# A nanobody against a STAS/SEC14 domain-containing protein

A methionine stood at the heart of the modelled binding site on this STAS/SEC14 domain-containing protein, on a largely hydrophobic helical face bordered by more polar loops. All structures and binding effects described here were calculated, and none was measured.

Target sequence: MNNENPRIEWSQISGKECLRFIFGERLTVKEAEVAISEWRKAFQSRIDKSIILIWDCNKMKGYDSDARVKWTEALKEMKSQIDSIWLISESQIIRMGASVMGFFTSLEIKAISSEAEIAV

Starting nanobody: QVQLQESGGGLVQAGGSLRLSCAASGRTSSLVTMGWFRQAPGKEREFVAAVILVIGKTYYADSVKGRFTISRDNAKNTVFLQMNSLKPEDTAVYYCAGAEEGDGNFDNEENFYWGKGTQVTVSS

The predicted pose of the binder on its target:
Amino acid sequence: MNNENPRIEWSQISGKECLRFIFGERLTVKEAEVAISEWRKAFQSRIDKSIILIWDCNKMKGYDSDARVKWTEALKEMKSQIDSIWLISESQIIRMGASVMGFFTSLEIKAISSEAEIAV
Amino acid sequence: QVQLQESGGGLVQAGGSLRLSCAASGRTSSLVTMGWFRQAPGKEREFVAAVILVIGKTYYADSVKGRFTISRDNAKNTVFLQMNSLKPEDTAVYYCAGAEEGDGNFDNEENFYWGKGTQVTVSS
């Protein structure tokens, strides 16, 4: 039985499809590679749709540097199918990292402290 | 390699102000962010403020919002922390930190460059 980090699941907000990533405390580079493969497959199953990404980082305390690099590359790869990106964390450091990533991908990553702040 | 040097700490009465400076030297073009952490005696080091150097976006701990302002002078590879309305609970050693692109090991902070720290003491 494998523990998945992040757990990836479909959901909806106001009738729009969301791909939700629920992260544990630390994302390793190997976990990121597996998650990116699942993310790519999920987007391929919805090839004609724009998808909202929700990154639940409430438990996250850190990640491997290589995991962050691979995640940025995946964002660039799948950019055309992304409607918007919401990152949830009470950590200023995690939210700051999201803004750095948004800069390098030319995507707005909306880093918020509570899921209640999501507005679609 | 990057070296960080803080200055501007000292003793100030509650309600007062101080301005901290952090000058970066060495291979500074590799830095993406710079910021400030602090550590009070017997407590863990905590985030205070940061700025993303190329775009100027700033981040603040809730405990200092509205009182502290981080700013930068990219030509001098320097960041500043203007601390206003200081409280005794702001007493700590303040550390400058810098991070490169791709550094993501925040739980150990081993990939950050750290200054030696400057003492800020706020008396009642």
């Amino acid at each position: 039985m494998n523990n998945e980090n992040p757990r990836i699941e479909w959901s909806q907000i106001s009738g729009k499809e969301c791909l939700r990533f629920i992260f544990g405390e630390r994302l390793t580079v190997k976990e990121a590679e597996v998650a990116i493969s699942e993310w790519r497959k999920a987007f391929q199953s919805r090839i004609d749709k724009s998808i909202i990404l929700i990154w639940d980082c409430n438990k996250m305390k850190g990640y491997d540097s290589d995991a962050r690099v691979k995640w940025t590359e995946a964002l660039k790869e799948m950019k055309s199918q992304i409607d918007s990106i919401w990152l949830i964390s009470e950590s200023q450091i995690i939210r700051m990292g999201a803004s750095v990533m948004g800069f390098f991908t030319s995507l707005e990553i909306k880093a918020i402290s509570s899921e209640a702040e999501i507005a679609v | 390699q990057v070296q960080l040097q803080e200055s501007g700490g000292g003793l100030v009465q509650a309600g007062g102000s101080l301005r901290l400076s952090c000058a970066a030297s060495g291979r500074t073009s590799s830095l993406v962010t710079m910021g400030w952490f602090r550590q009070a005696p017997g407590k863990e080091r905590e985030f205070v403020a940061a700025v993303i150097l190329v775009i100027g976006k700033t981040y603040y701990a809730d405990s200092v919002k509205g009182r502290f302002t981080i700013s930068r002078d990219n030509a001098k590879n320097t960041v500043f922390l203007q601390m206003n309305s200081l409280k005794p609970e702001d007493t700590a050693v303040y550390y400058c930190a810098g991070a490169e692109e791709g550094d993501g090991n925040f739980d150990n902070e081993e990939n950050f460059y750290w200054g030696k720290g400057t003492q800020v003491t706020v008396s009642s």

Residues are numbered sequentially along each chain, without an antibody numbering scheme. Initially, the binder's CDR2 covered the target's M96, S99, V100 and F103, while its framework residues F37 and F47 lay against target I93. Each step mutated the binder and compared the result with the baseline, the best design up to that point. Mutations came in pairs, so individual effects could only be inferred.

## The helical face and CDR3

The first step, T to P at position 33 with Y to F at position 59, underperformed in silico. Binder T33, in CDR1, had grazed target M96 and V100, while Y59, in CDR2, had rested on M96 and hydrogen-bonded to target S99. The variant could not be placed reliably. Phenylalanine lacks the hydroxyl for that bond, and proline may have strained CDR1.

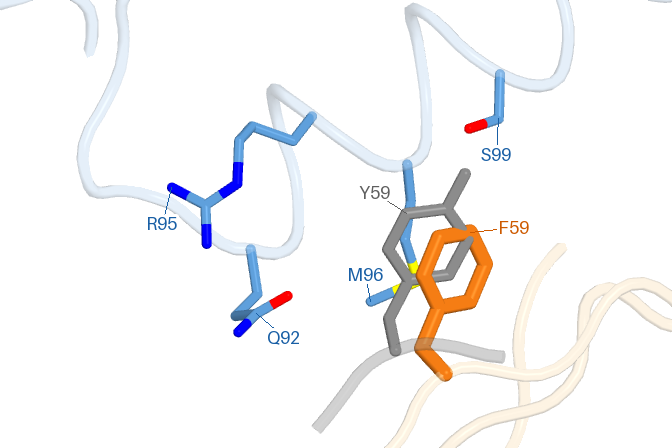
Y to F at position 59 near target Q92, R95, M96 and S99, with the old side chain gray, the new one orange and target residues blue. Each close-up shows one of several predicted models, with close polar atoms joined by dashes; a bond that most other predictions lack is treated as absent in the text.

G to F at position 104 and F to Q at position 106, both in CDR3, were together favored by the calculation and became the baseline. The glycine had only skimmed target G62, Y63 and R68, whereas the new ring packed against target M96, plausibly burying more hydrophobic surface. Q106 kept little of its predecessor's contact with target I93. Binder N105 gained a hydrogen bond to the backbone of target Y63, although binder E101 left target F104 and binder N111 lost its bond to target S65.

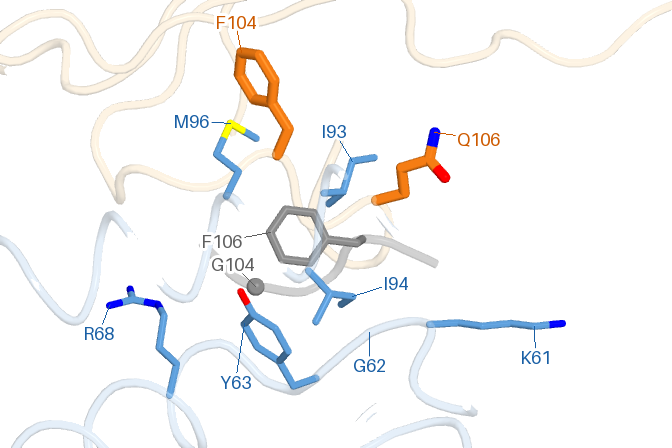
G to F at position 104 and F to Q at position 106, with target Y63, R68, I93 and M96.

F to D at position 104, paired with N to H at position 108, was expected to reduce affinity sharply. Binder F104 had covered target M96, and N108 had hydrogen-bonded to target S65. No dependable complex emerged, perhaps because burying a carboxylate against methionine is costly.

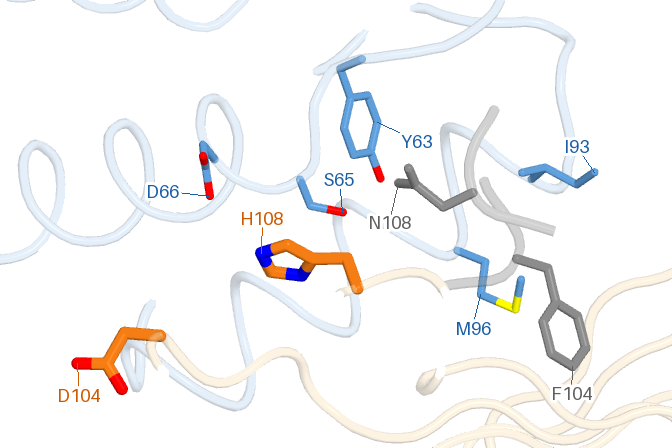
F to D at position 104 and N to H at position 108, laid onto the earlier pose near target S65, I93 and M96.

The calculation strongly disfavored G to R at position 102 with F to Y at position 112. In CDR3, G102 had brushed target V100 and F112 had made no lasting contact. The variant's placement was uncertain, and these sparse contacts did not explain why.

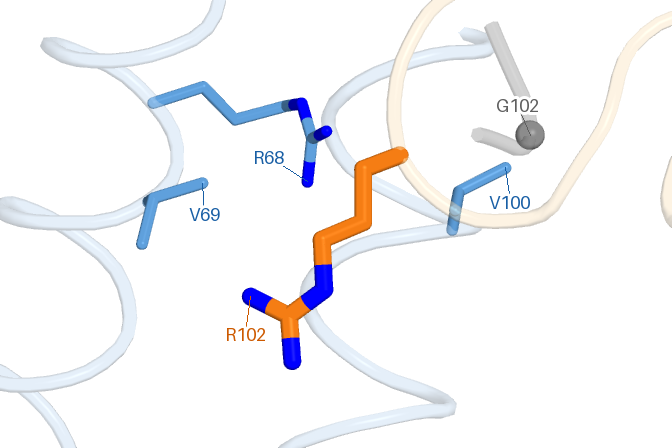
G to R at position 102, laid onto the earlier pose near target R68, V69 and V100.

A to I at position 99, again with G to R at position 102, also underperformed badly in silico. Binder A99, in CDR3, had no persistent contact to lose, yet the binding mode became unclear. Suspicion fell on the shared arginine.

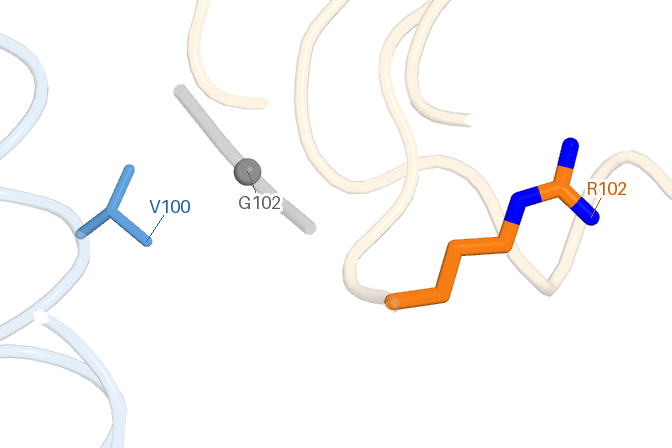
G to R at position 102, laid onto the earlier pose beside target V100.

Combining V to D at position 32 with G to Y at position 102 was expected to reduce affinity greatly. Binder V32, in CDR1, had lightly touched target F104, and G102 target V100. No trustworthy pose resulted. Aspartate is a poor partner for a hydrophobic patch, and CDR3 may have needed glycine's backbone freedom.

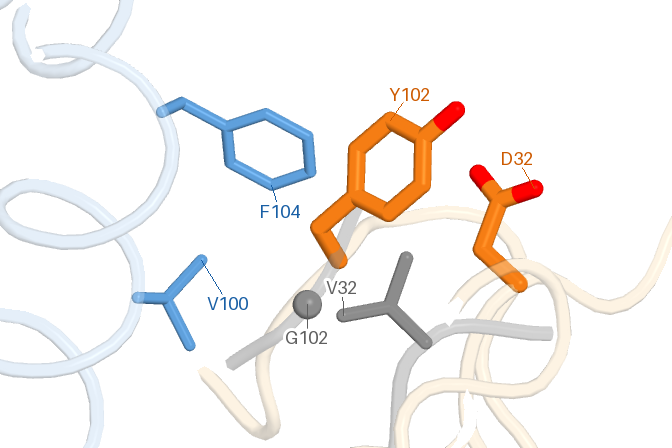
V to D at position 32 and G to Y at position 102, with target V100 and F104.

## CDR1 and CDR2 along the helix

V to T at position 32 with I to V at position 52 outperformed the baseline in silico and replaced it. Threonine, similar in shape to valine, packed against target F104 where there had been only a glancing contact. In CDR2, the shorter V52 kept target M96 and V100 but released S99, and binder K57 lost its hydrogen bond to that serine. The helix may have seated better against these compact side chains.

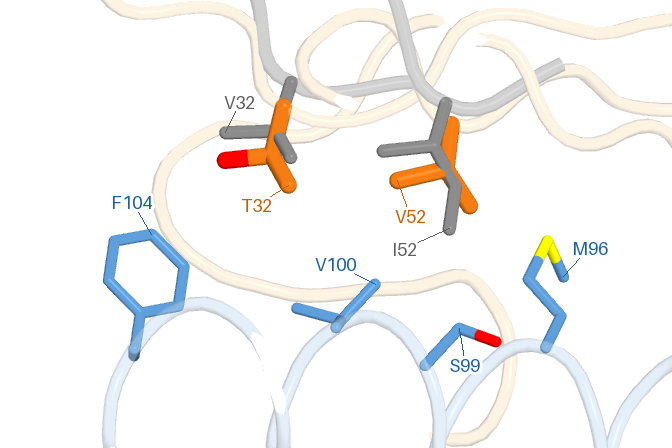
V to T at position 32 and I to V at position 52, with target M96, S99, V100 and F104.

Y to S at position 59 and E to I at position 101 were heavily disfavored by the calculation. Binder Y59 had spanned target Q92, R95 and M96 while bonding to S99, and binder E101 had bonded through its backbone to target R68. The variant had no reliable pose. Serine retains a hydroxyl but lacks the ring's reach and packing surface.

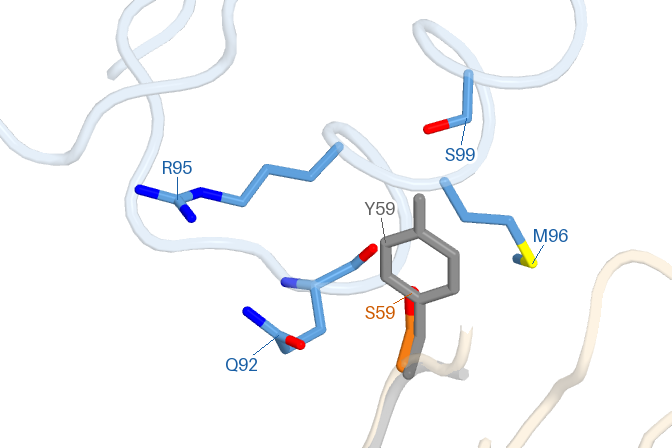
Y to S at position 59, laid onto the earlier pose near target Q92, R95, M96 and S99.

T to V at position 33 with F to Y at position 112 was expected to enhance affinity, and both were carried forward. Like the threonine, V33 only grazed target M96 and V100. Y112 made no sustained contact, and binder V52 lost its packing on M96, so the contacts left the gain unexplained. Since Y112 was tolerated here, R102 was the likelier cause of their earlier joint setback.

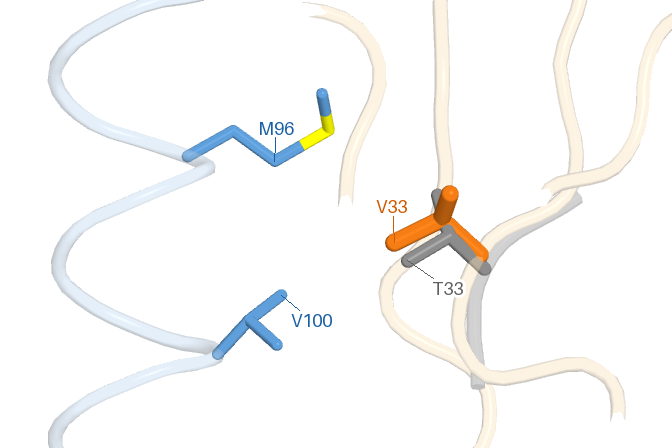
T to V at position 33, with target M96 and V100.

## The edges of the hydrophobic patch

The calculation strongly disfavored T to V at position 32 combined with G to R at position 102. V32 added target V100 to its contact with target F104. R102 reached beyond the glycine's light contacts to pack on target S65, bond to it through the backbone and form a salt bridge with target D66. Despite further gains elsewhere, binder Y59 lost target Q92 and R95, and binder D103 lost its bond to target Y63. The new contacts apparently did not repay the disturbance.

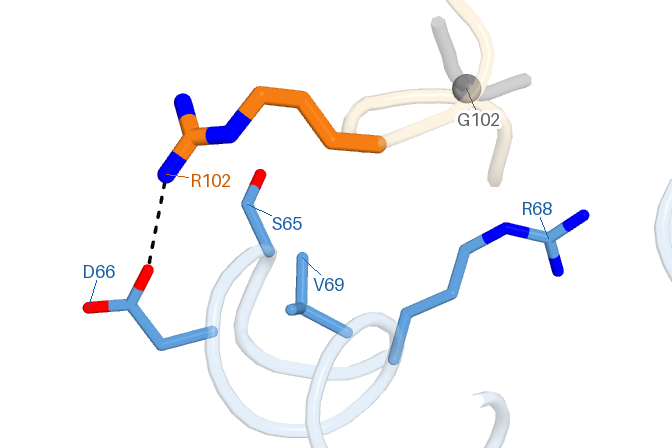
G to R at position 102, with target S65, D66, R68 and V69.

I to Q at position 55 with N to L at position 105 underperformed by a wide margin in silico. In CDR2, Q55 preserved the packing on target F103 and added a bond to target S99. In CDR3, N105 had hydrogen-bonded to target Y63 and the backbone of I93, while packing on Y63, I93 and I94. Leucine merely packed on target G62 and Y63. Binder Y59 again lost target Q92 and R95, and binder Q106 stopped packing on target S65. Losing asparagine's polar bridge between loop and helix was a plausible cause.

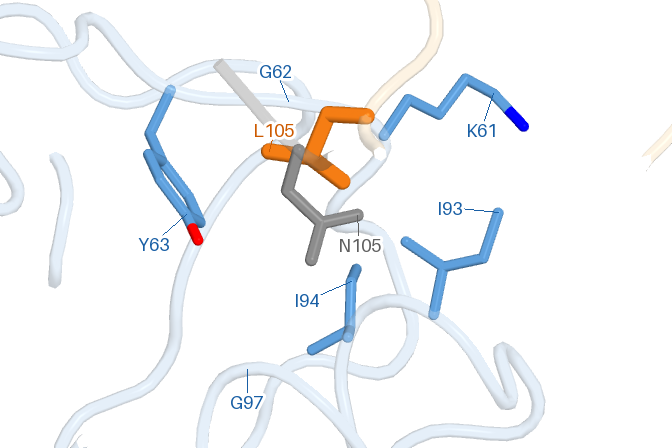
N to L at position 105, with target G62, Y63, I93 and I94.

A large drop in affinity was expected from T to Y at position 32 with N to W at position 108. The tyrosine traded target F104 for G97 and V100, bonding to the G97 backbone, while the tryptophan brushed target I93 from a previously uninvolved position. The pose shifted, bringing some new contacts but pulling binder F47, V52 and V54 off target I93, V100 and F103, respectively. The added bulk probably displaced the existing fit.

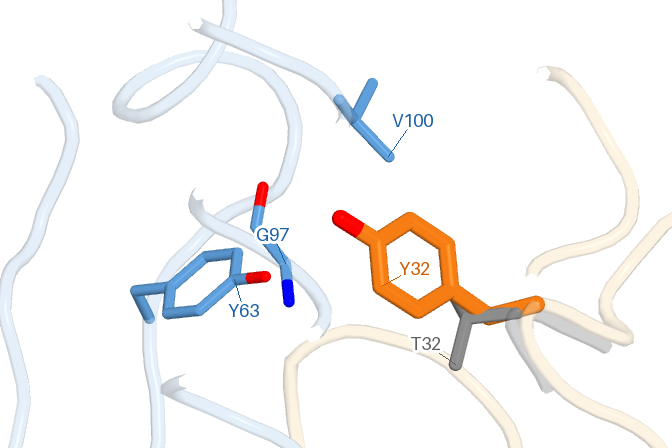
T to Y at position 32 near target Y63, G97 and V100, with the old binder laid onto the new pose.

V to L at position 54 and F to M at position 104 were strongly disfavored by the calculation. Binder V54, in CDR2, had lain against target F103, and binder F104 against target I93 and M96. Both replacements were hydrophobic, yet no secure pose was found, suggesting that shape mattered too.

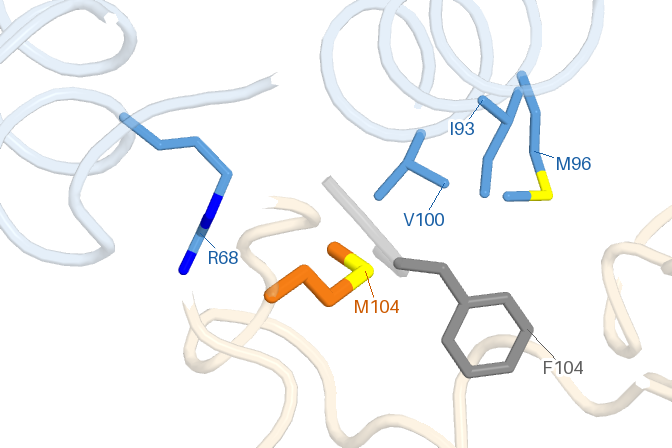
F to M at position 104, laid onto the earlier pose near target I93, M96 and V100.

## The polar loops and the neighboring helix

Y to F at position 59 with D to K at position 107 was expected to reduce affinity severely. Binder D107, in CDR3, had formed a salt bridge with target R26 and a backbone-to-backbone bond with target Y63, albeit near the like charge of target D64. The complex became ill-defined. Lysine would face a positive arginine, while phenylalanine again removed the hydroxyl available to target S99.

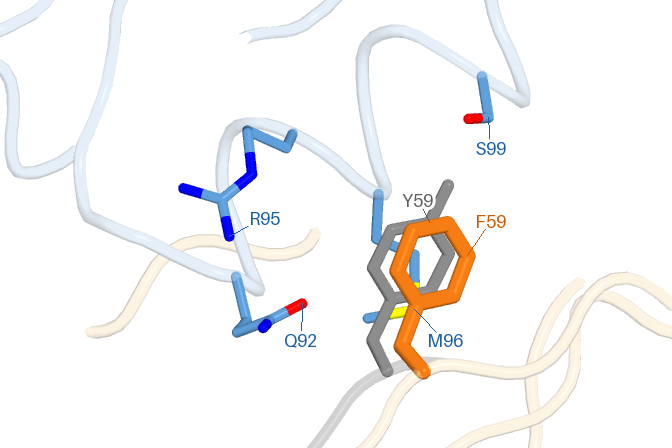
Y to F at position 59, with target Q92, R95, M96 and S99.

Y to N at position 59 with F to Q at position 104 underperformed markedly in silico. Both binder rings had packed on target M96, and with amides in their place no convincing pose remained. The methionine had probably lost much of its cover.

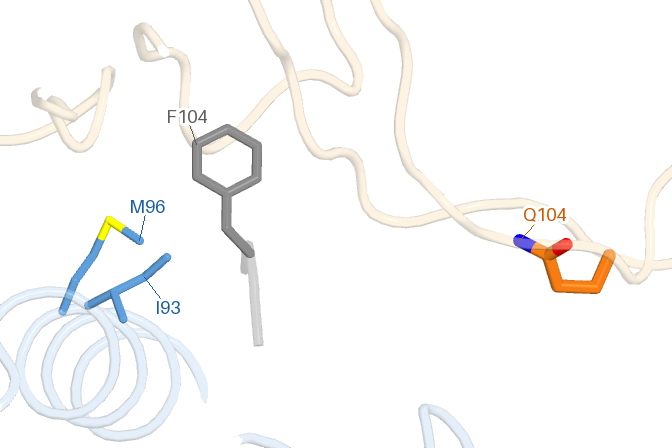
F to Q at position 104, laid onto the earlier pose near target I93 and M96.

The calculation heavily disfavored D to Q at position 103 together with D to N at position 107. Binder D103, in CDR3, had hydrogen-bonded to target Y63 and packed on Y63 and G97, while D107 had paired with target R26. The variant could not be positioned with confidence. Amides can still hydrogen-bond, so charge or precise geometry may have mattered.

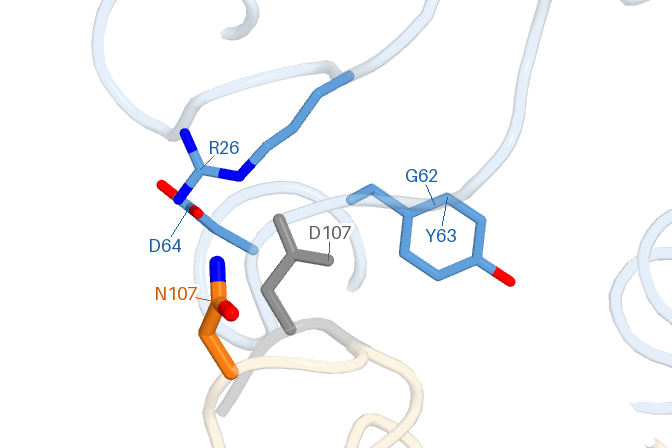
D to N at position 107, laid onto the earlier pose near target R26, Y63 and D64.

Y to P at position 59 with D to N at position 103 was expected to reduce affinity substantially. The binding mode was again unresolved. Proline removed the ring lying along the target helix and could have distorted the binder's strand, so the milder change beside target Y63 could not be judged separately.

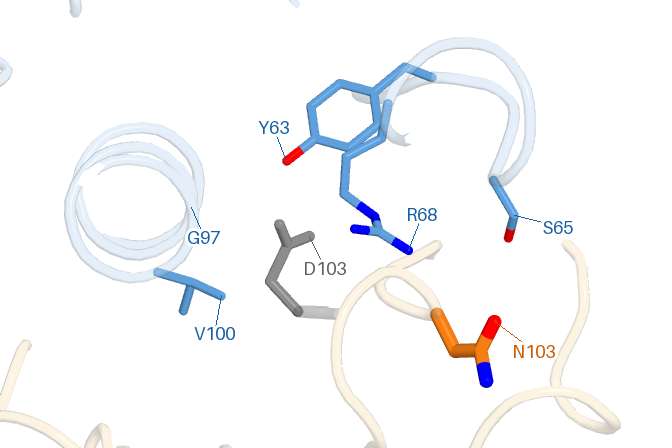
D to N at position 103, laid onto the earlier pose near target Y63, R68 and G97.

## What the target wants from a binder

The best design carried T32, V33, V52, F104, Q106 and Y112. It far outperformed the starting nanobody in silico, and its interface was predicted with confidence.

Final nanobody: QVQLQESGGGLVQAGGSLRLSCAASGRTSSLTVMGWFRQAPGKEREFVAAVVLVIGKTYYADSVKGRFTISRDNAKNTVFLQMNSLKPEDTAVYYCAGAEEGDFNQDNEENYYWGKGTQVTVSS

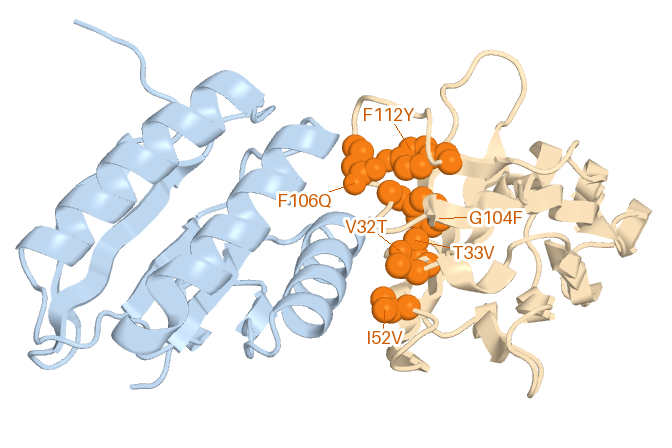
The final complex, with the target pale blue, the binder pale orange and side chains that differ from the start as orange spheres.

The predictions favored aromatic cover for target M96: binder F104, which also reached target I93, and binder Y59, which also bonded to target S99. Around them, binder F47 met target I93, and the compact binder residues T32, A50, V52, V54 and I55 fitted against target M96, V100, F103 and F104.

Along the target's loops and adjoining helix, the predictions favored polar side chains in CDR3: D103 and N105 at target Y63, Q106 bonding to target S65 and R68, and an acidic D107 opposite target R26.

With the caveat that every mutation had a partner, the calculations argued against replacing either ring over target M96, putting a large residue in place of binder G102, adding bulk or charge at position 32, making position 105 hydrophobic, or removing the CDR3 aspartates' charges.